# Minibinder design against a bacterial cupin domain protein

The target was a bacterial cupin domain-containing protein, and its sequence here may cover only one domain.

Target sequence: MLKNLRDCEEFIAGDGSILRELLHRDKTEVPIRYSLAHAKVPQGGRTKPHKLKATEVYYIITGRGLMHIDAESFEVGPDSAVLIPPDSMQYIENTADCDLVFLCIVDPAWRQEDEQVVGC

Starting binder, 64 residues: GQLKKQAKAMQKEWEKIPIEWLEHMLKRLEKKIKKQGKASKKQQAPQLALKAALKVKRKKAAQQ

This is the structural model for those sequences.
Amino acid sequence: MLKNLRDCEEFIAGDGSILRELLHRDKTEVPIRYSLAHAKVPQGGRTKPHKLKATEVYYIITGRGLMHIDAESFEVGPDSAVLIPPDSMQYIENTADCDLVFLCIVDPAWRQEDEQVVGC
Amino acid sequence: GQLKKQAKAMQKEWEKIPIEWLEHMLKRLEKKIKKQGKASKKQQAPQLALKAALKVKRKKAAQQ
């Protein structure tokens, strides 16, 4: 099974990032446990604080950011891999003058009922 | 000093976060500190900032 990013629908995720789903367990003929998405945060942007019951990995493709996981933060850039434990409060800030682009791996596969976003 | 300045900067940002989310973060941080026996250098400013932000937000909520 091949998925090209240009063929994926772009939408605004609950955390405000610009997202395209590449692979998801409910949509593949081969049983996979995880999901894979492509995320973009424009210059000057950041994701809304949120938490997820599943384990998540960000892999940074382009740009630079400040990743926040609970009370910790650290700089990330191309080829950084970030492991986000379940139920961590998380958000990422774009700290560059270009788009921040990264892959998201979620295990078990992402579901809306597993996510809570800061409401107000 | 430097610890106090870092904690104040974090506190100002975290005062924008709802109380229940800050309580969740603090509970998780303090659980880690308890396992370690002592707060690490990286945890000291965040711990102070979370407690201070919660104090400010709880005071404002009580006045409403």
């Amino acid at each position: 099974m091949l998925k090209n990013l240009r063929d994926c629908e772009e939408f605004i995720a609950g955390d405000g990032s610009i997202l395209r789903e590449l692979l998801h367990r409910d949509k593949t003929e081969v049983p996979i446990r995880y999901s894979l998405a492509h995320a973009k945060v424009p210059q000057g942007g950041r994701t809304k604080p949120h938490k997820l019951k599943a384990t998540e990995v960000y892999y940074i493709i382009t740009g630079r950011g400040l990743m926040h996981i609970d009370a910790e933060s650290f700089e990330v850039g191309p080829d950084s891999a970030v492991l986000i434990p379940p139920d961590s409060m998380q958000y990422i800030e774009n700290t560059a003058d270009c788009d921040l682009v990264f892959l998201c791996i979620v295990d078990p596969a992402w579901r809306q009922e597993d996510e809570q976003v800061v409401g107000c | 000093g430097q610890l106090k300045k870092q904690a104040k900067a974090m506190q100002k940002e975290w005062e924008k976060i709802p109380i229940e989310w800050l309580e969740h973060m603090l509970k998780r941080l303090e659980k880690k500190i308890k396992k370690q026996g002592k707060a690490s250098k990286k945890q000291q400013a965040p711990q102070l900032a979370l407690k201070a932000a919660l104090k400010v937000k709880r005071k404002k909520a009580a006045q409403q």

The target site combined strand residues (His50, Lys51, Glu72, Ser73, Tyr91, Gln116) with loop residues (Arg46, Pro49, Asp70, Ala71, Asp87, Ser88, Met89, Val118). The three-helix binder met it mainly through Trp21, Met25 and Arg28 on helix 2. All structures and binding effects described here came from computer prediction, and none was measured in a laboratory. Mutations always refer to the binder, and each mutant was built from and compared with the running best.

## Helix 2 and the loop before it

The mutant combining P18L, M25R, P46G and L50M came out far behind the starting design in the prediction and was dropped. The binder's loop residue Pro18 had rested on target Val118, and its Met25 on target Asp70 and Met89, while Pro46 and Leu50 in helix 3 only grazed target Ala71. The mutant could not be placed reliably. A charge in place of Met25 may have spoiled nonpolar packing, but no mutation was tested separately.

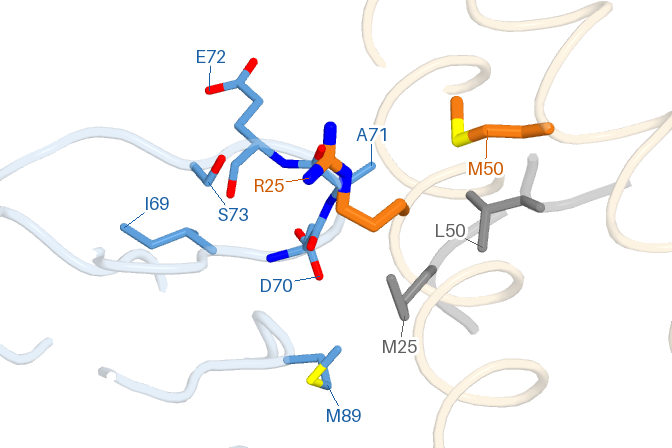
M25R and L50M overlaid on the earlier pose near target Asp70, Ala71 and Met89, with old side chains gray, new ones orange and target residues blue. Throughout, dashed lines are the polar contacts of just the one model drawn; some don't hold up in repeat predictions, and the text doesn't count them.

With G1S, Q2R, I17L and R28K, the modelled interaction got stronger, and this mutant became the running best. Binder positions 1 and 2 stayed off the target. In the loop, Ile17 had only brushed target Pro49, whereas Leu17 settled against Pro49 and Met89. Lys28 kept the arginine's salt bridge to target Asp70 but packed less against it, and traded a hydrogen bond to Ser88 for one to the Asp87 backbone.

Elsewhere, binder Glu13 paired with target Arg46 and binder Leu29 met target Ala71. Binder Pro18, Trp21 and His24 lost their hold on target Val118, Val117 and the Asp87 backbone, respectively. Better nonpolar packing plausibly helped, though the credit belonged to the set.

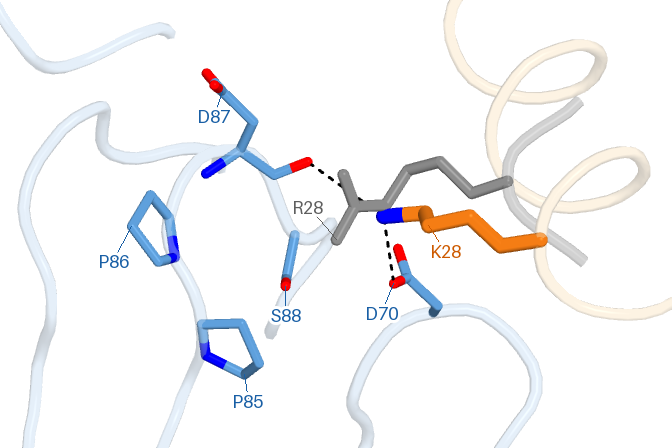
R28K beside target Asp70, Asp87 and Ser88.

W14Y, L17I, W21F and K28A together put the next mutant far behind in the prediction, and it was set aside with its position uncertain. Binder Trp14 had lain against target Ala71, and Trp21 had spanned target His50, Lys51, Met89, Gln116 and Val118. Shrinking that ring, undoing Leu17 and removing the charge of Lys28 could each have contributed.

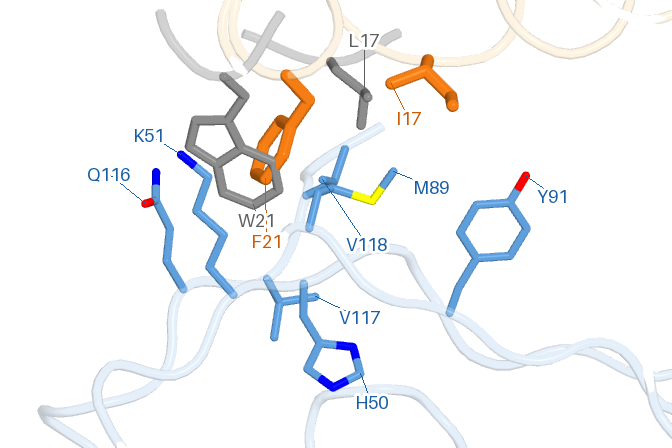
W21F and L17I with target His50, Lys51, Met89, Gln116 and Val118.

## Helix 1 and target Arg46

E13K alone weakened the modelled interaction and was not kept. Glu13 in helix 1 had formed a salt bridge with target Arg46, and lysine put a like charge there instead. Binder Leu29 also lost its packing against target Ala71. Exchanging attraction for repulsion was the likely cause.

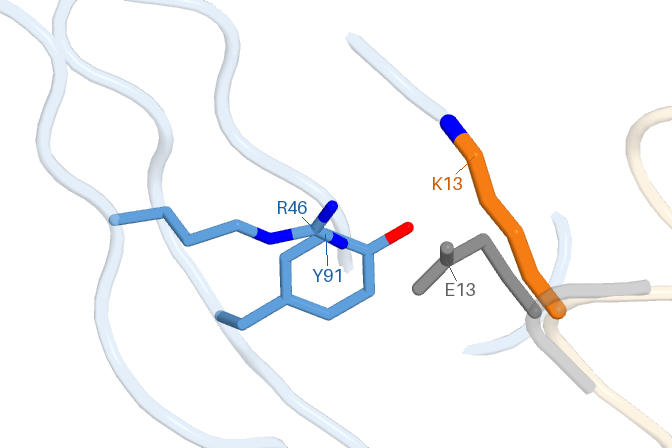
E13K with target Arg46 and Tyr91.

W14Y alone came out ahead in the prediction and became the running best. Tryptophan had packed against target Ala71, while the smaller, more polar tyrosine only skimmed Asp70 and Ala71. Binder Lys16 also came close to the like charge of target Arg46. These contacts did not explain the gain.

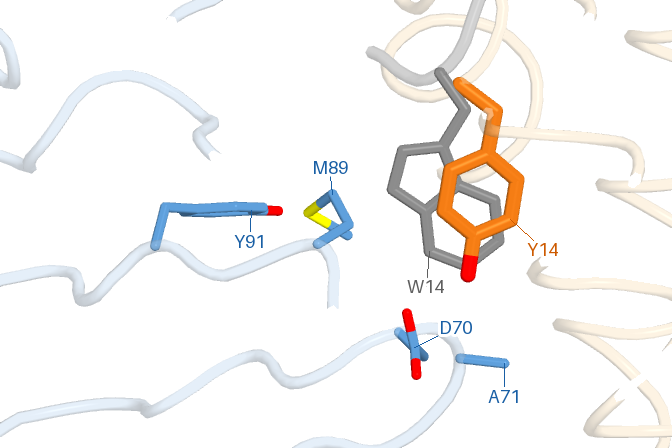
W14Y with target Asp70, Ala71, Met89 and Tyr91.

## The edges around target Arg46, Ala71 and Glu72

The modelled interaction got much weaker with K16F, L29W and L50E, which were discarded. Phenylalanine removed binder Lys16's charge from beside target Arg46. The other mutations put bulk and charge where two binder leucines had lightly touched target Ala71, which may have outweighed any relief. No dependable binding mode emerged.

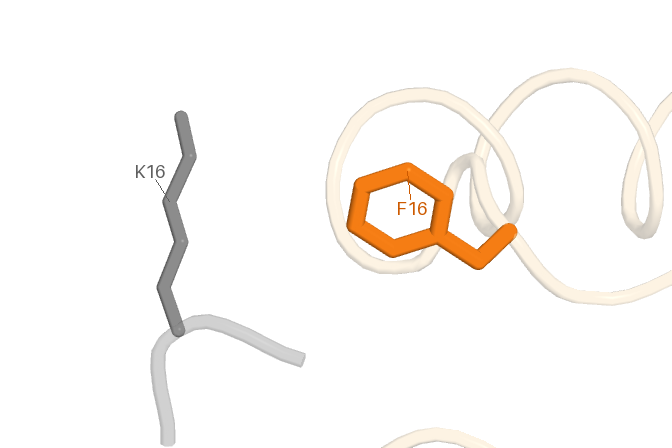
K16F overlaid on the earlier pose, with no target residue near enough to draw.

A mutant carrying E13Q, Y14W, W21L and K32Y fell far behind in the prediction and was not retained. It neutralized binder Glu13 and Lys32, which in the running best paired with target Arg46 and Glu72. It also restored Trp14 and replaced the broad ring of Trp21 with leucine. The new contacts could not be established, but losing both salt bridges and the ring was plausibly too much.

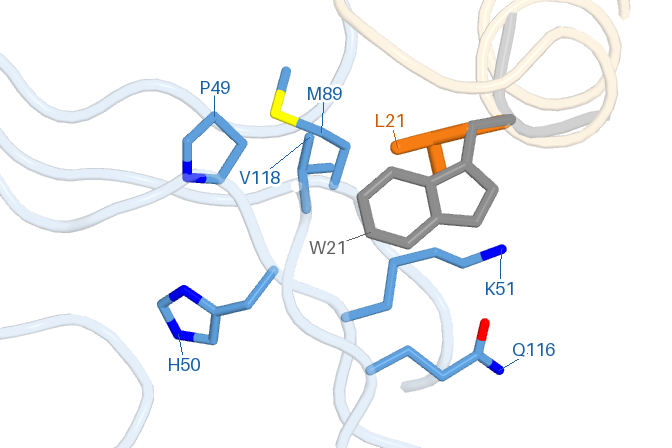
W21L overlaid on the earlier pose among target His50, Lys51, Met89, Gln116 and Val118.

E13A, K16L, K32H and P46Q also left the modelled interaction much weaker, and the running best stood. The partners of target Arg46 and Glu72 were again replaced, as was binder Pro46, which by now nestled against target Ala71. Any benefit from neutralizing binder Lys16 was hidden in a mutant that had no trustworthy placement.

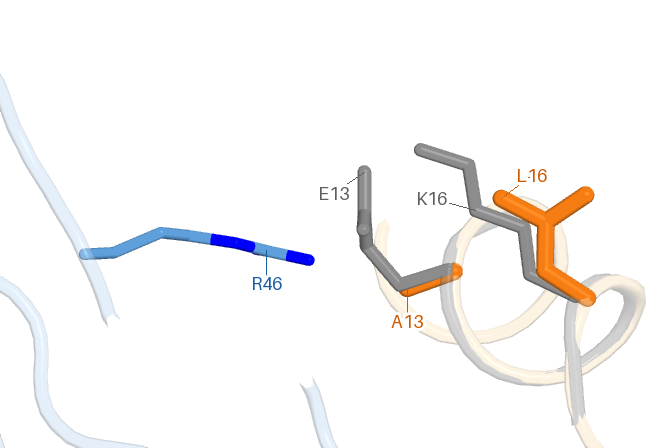
E13A and K16L overlaid on the earlier pose near target Arg46.

## The start of helix 1 and the rim near target Lys51

K4M came out about level in the prediction and was not adopted at this stage. Neither lysine nor methionine at this early position in helix 1 made lasting contact with the target, consistent with the lack of effect.

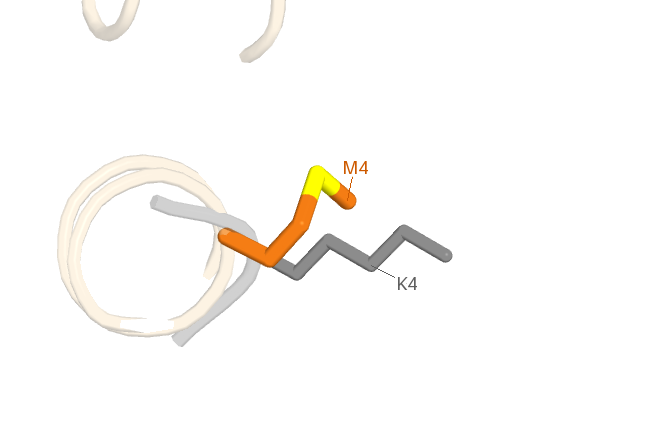
K4M, with no target residue close enough to show.

Combining K4M with M10A and H24S strengthened the modelled interaction and gave a new running best. Binder positions 4 and 10 were off the interface before and after. His24 in helix 2 had grazed target Lys51 and Asp87, whereas serine made no steady contact. Since K4M alone had been neutral, M10A, H24S or the combination probably mattered, though no new contact accounted for it.

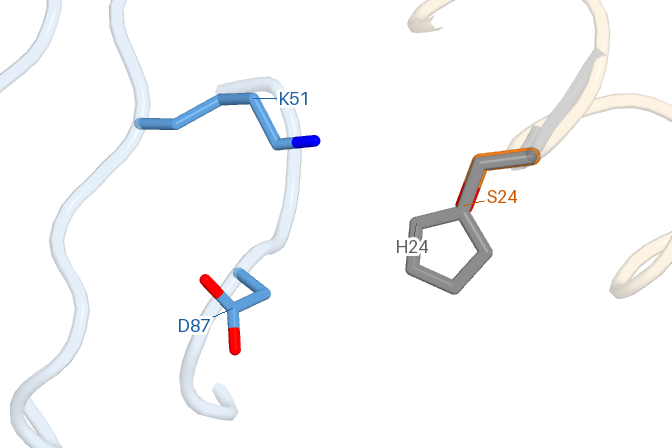
H24S near target Lys51 and Asp87.

## The patches at target Ala71 and Met89

L29W on its own came out far behind in the prediction and was rejected. Leu29 in helix 2 had fitted against target Ala71. Tryptophan reached both Ala71 and Glu72, but binder Pro46 lost its own contact with Ala71. The large ring seemingly crowded a spot that two smaller side chains had shared, so reaching more of the target did not help.

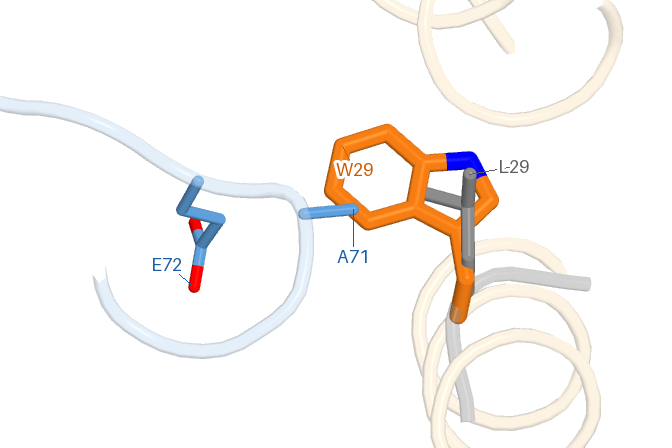
L29W against target Ala71 and Glu72.

Y14N, P18E and M25D made the modelled interaction much weaker and went no further. Binder Tyr14 and Pro18 had made only light contacts, with target Asp70 and Ala71 and with Val118, respectively. Met25 had lain against target Asp70 and Met89, so aspartate there would both remove nonpolar surface and face a like charge. This remained an inference, as the mutant's placement was unreliable.

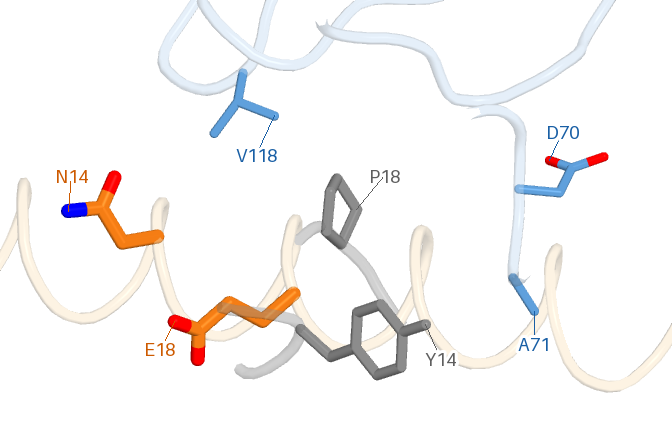
P18E and Y14N overlaid on the earlier pose near target Asp70, Ala71 and Val118.

## Helix 3 and the supporting contacts

The prediction was essentially unchanged by K59A, so Lys59 stayed. This position late in helix 3 had no stable contact with the target as either lysine or alanine.

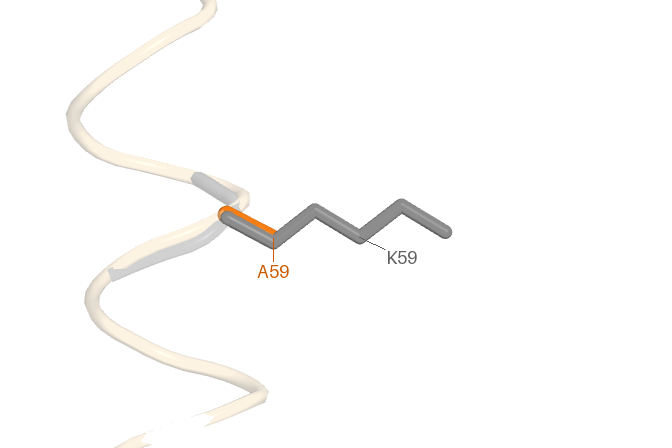
K59A, with no target residue within drawing range.

The mutant with Y14Q, L17Y, L29V and L50A finished far behind in the prediction and was dropped. It shrank three binder side chains around target Ala71 and put a bulky ring where Leu17 had fitted against target Pro49 and Met89. Both patches may have suffered, but the mutant took no clear position in which to check this.

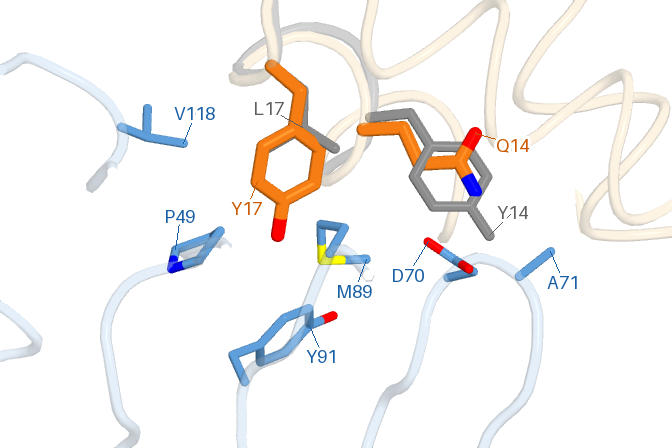
L17Y and Y14Q overlaid on the earlier pose near target Pro49, Asp70, Ala71 and Met89.

With P18A, L29P and K42R, the modelled interaction weakened sharply, and none was carried forward. Binder Pro18 and Lys42 had only brushed target Val118 and Ser73, while Leu29 sat firmly against Ala71. Proline lacks the backbone hydrogen that a helix needs, so L29P may have distorted helix 2. The new contacts were unresolved.

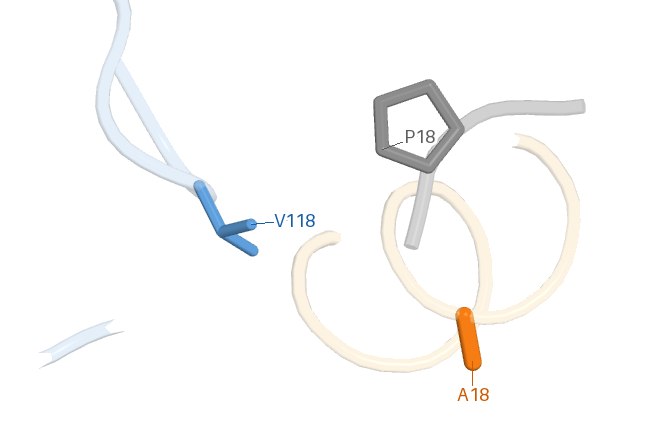
P18A overlaid on the earlier pose near target Val118.

K16S, K32V and K42Y landed far behind in the prediction and were left out. All three removed binder lysines: one near the like charge of target Arg46, one paired with Glu72 and one glancing off Ser73. Losing the Glu72 salt bridge was a plausible cause, although the mutations were not separated and the complex could not be modelled with confidence.

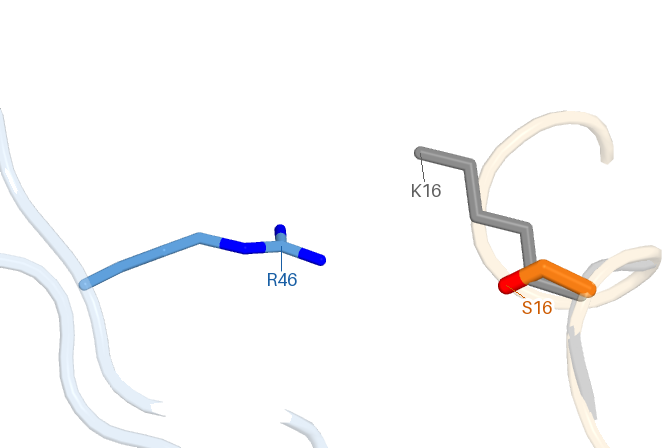
K16S overlaid on the earlier pose near target Arg46.

## The surface around binder Trp21

The set K16Q, P18Y, W21M and P46M gave a much weaker modelled interaction and was discarded. Flexible methionines replaced binder Trp21 and Pro46, which had covered the surface around target His50 and Ala71, respectively. Binder Lys16 lost its charge near target Arg46, and the loop lost its rigid proline near Val118. Poorer shape matching was possible, but no convincing arrangement was found.

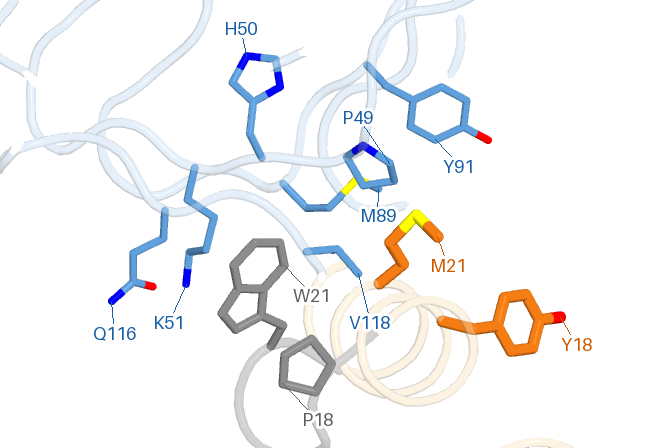
W21M and P18Y overlaid on the earlier pose near target His50, Lys51, Met89 and Val118.

M4S, W21F, K28A and E30Q came out far behind in the prediction, leaving the running best in place. Binder positions 4 and 30 stayed off the target, and Phe21 reached the same target residues as tryptophan had. Ala28, however, lost the salt bridge to target Asp70 and the hydrogen bond to the Asp87 backbone, and only grazed Asp70.

Binder Ser24 gained a hydrogen bond to target Lys51, but Leu17 slipped off target Met89 and Pro46 off Ala71. The contacts pointed most directly to K28A, though the smaller ring at position 21 may have shared the cost.

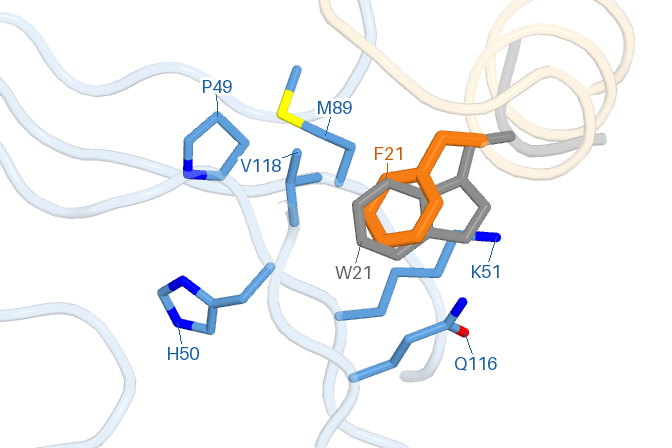
W21F among target His50, Lys51, Met89, Gln116 and Val118.

The modelled interaction got far weaker with E13M, Y14L, L17K and M25E, and they were not kept. The mutant lost the acidic partner of target Arg46 and the ring near Asp70 and Ala71. It also put charges at binder positions 17 and 25, where nonpolar side chains had flanked target Met89. Such charges would probably be costly to bury, though the mutant's position was too uncertain to tell.

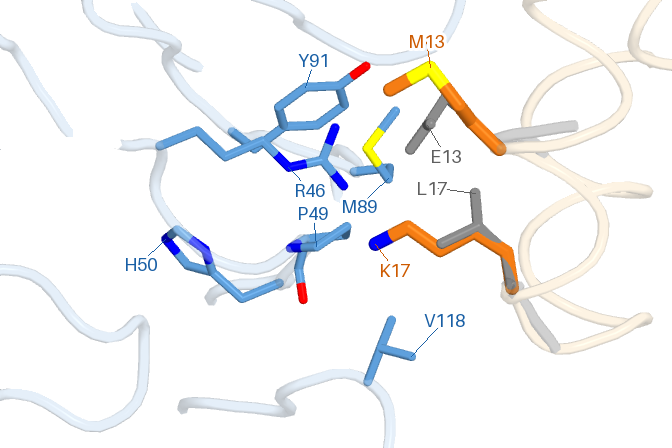
L17K and E13M overlaid on the earlier pose near target Arg46, Pro49 and Met89.

## The resulting interface

The best design overall carried G1S, Q2R, K4M, M10A, W14Y, I17L, H24S and R28K. It came out far ahead of the starting design in the prediction, with a confidently modelled interface.

Final sequence: SRLMKQAKAAQKEYEKLPIEWLESMLKKLEKKIKKQGKASKKQQAPQLALKAALKVKRKKAAQQ

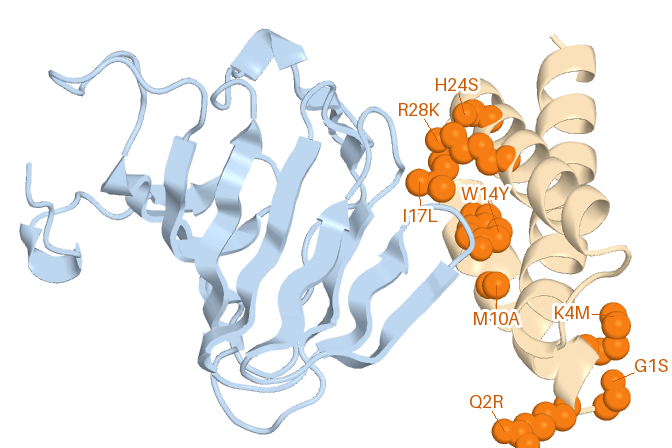
The whole final complex, with the target pale blue, the binder pale orange and side chains that differ from the start as orange spheres.

The predictions favored a nonpolar center on the binder: Trp21 across target His50, Lys51, Met89, Gln116 and Val118, Leu17 against Pro49 and Met89, and Met25 against Asp70 and Met89. Target Ala71 suited the modestly sized Leu29 and Pro46 of the binder, and tyrosine was preferred to tryptophan at nearby position 14. Around these, the predictions favored complementary charges, with binder Glu13 facing target Arg46, Lys28 facing Asp70 and the Asp87 backbone, and Lys32 facing Glu72.

The clearest things to avoid, each tested alone, were a positive lysine at binder position 13 and a bulky tryptophan at 29. Charges at 17 or 25, smaller residues at 21, and loss of the lysines at 28 or 32 were disfavored only alongside other mutations, so those warnings were less certain. The same held for replacing binder Lys16, whose like charge beside target Arg46 remained in the final design.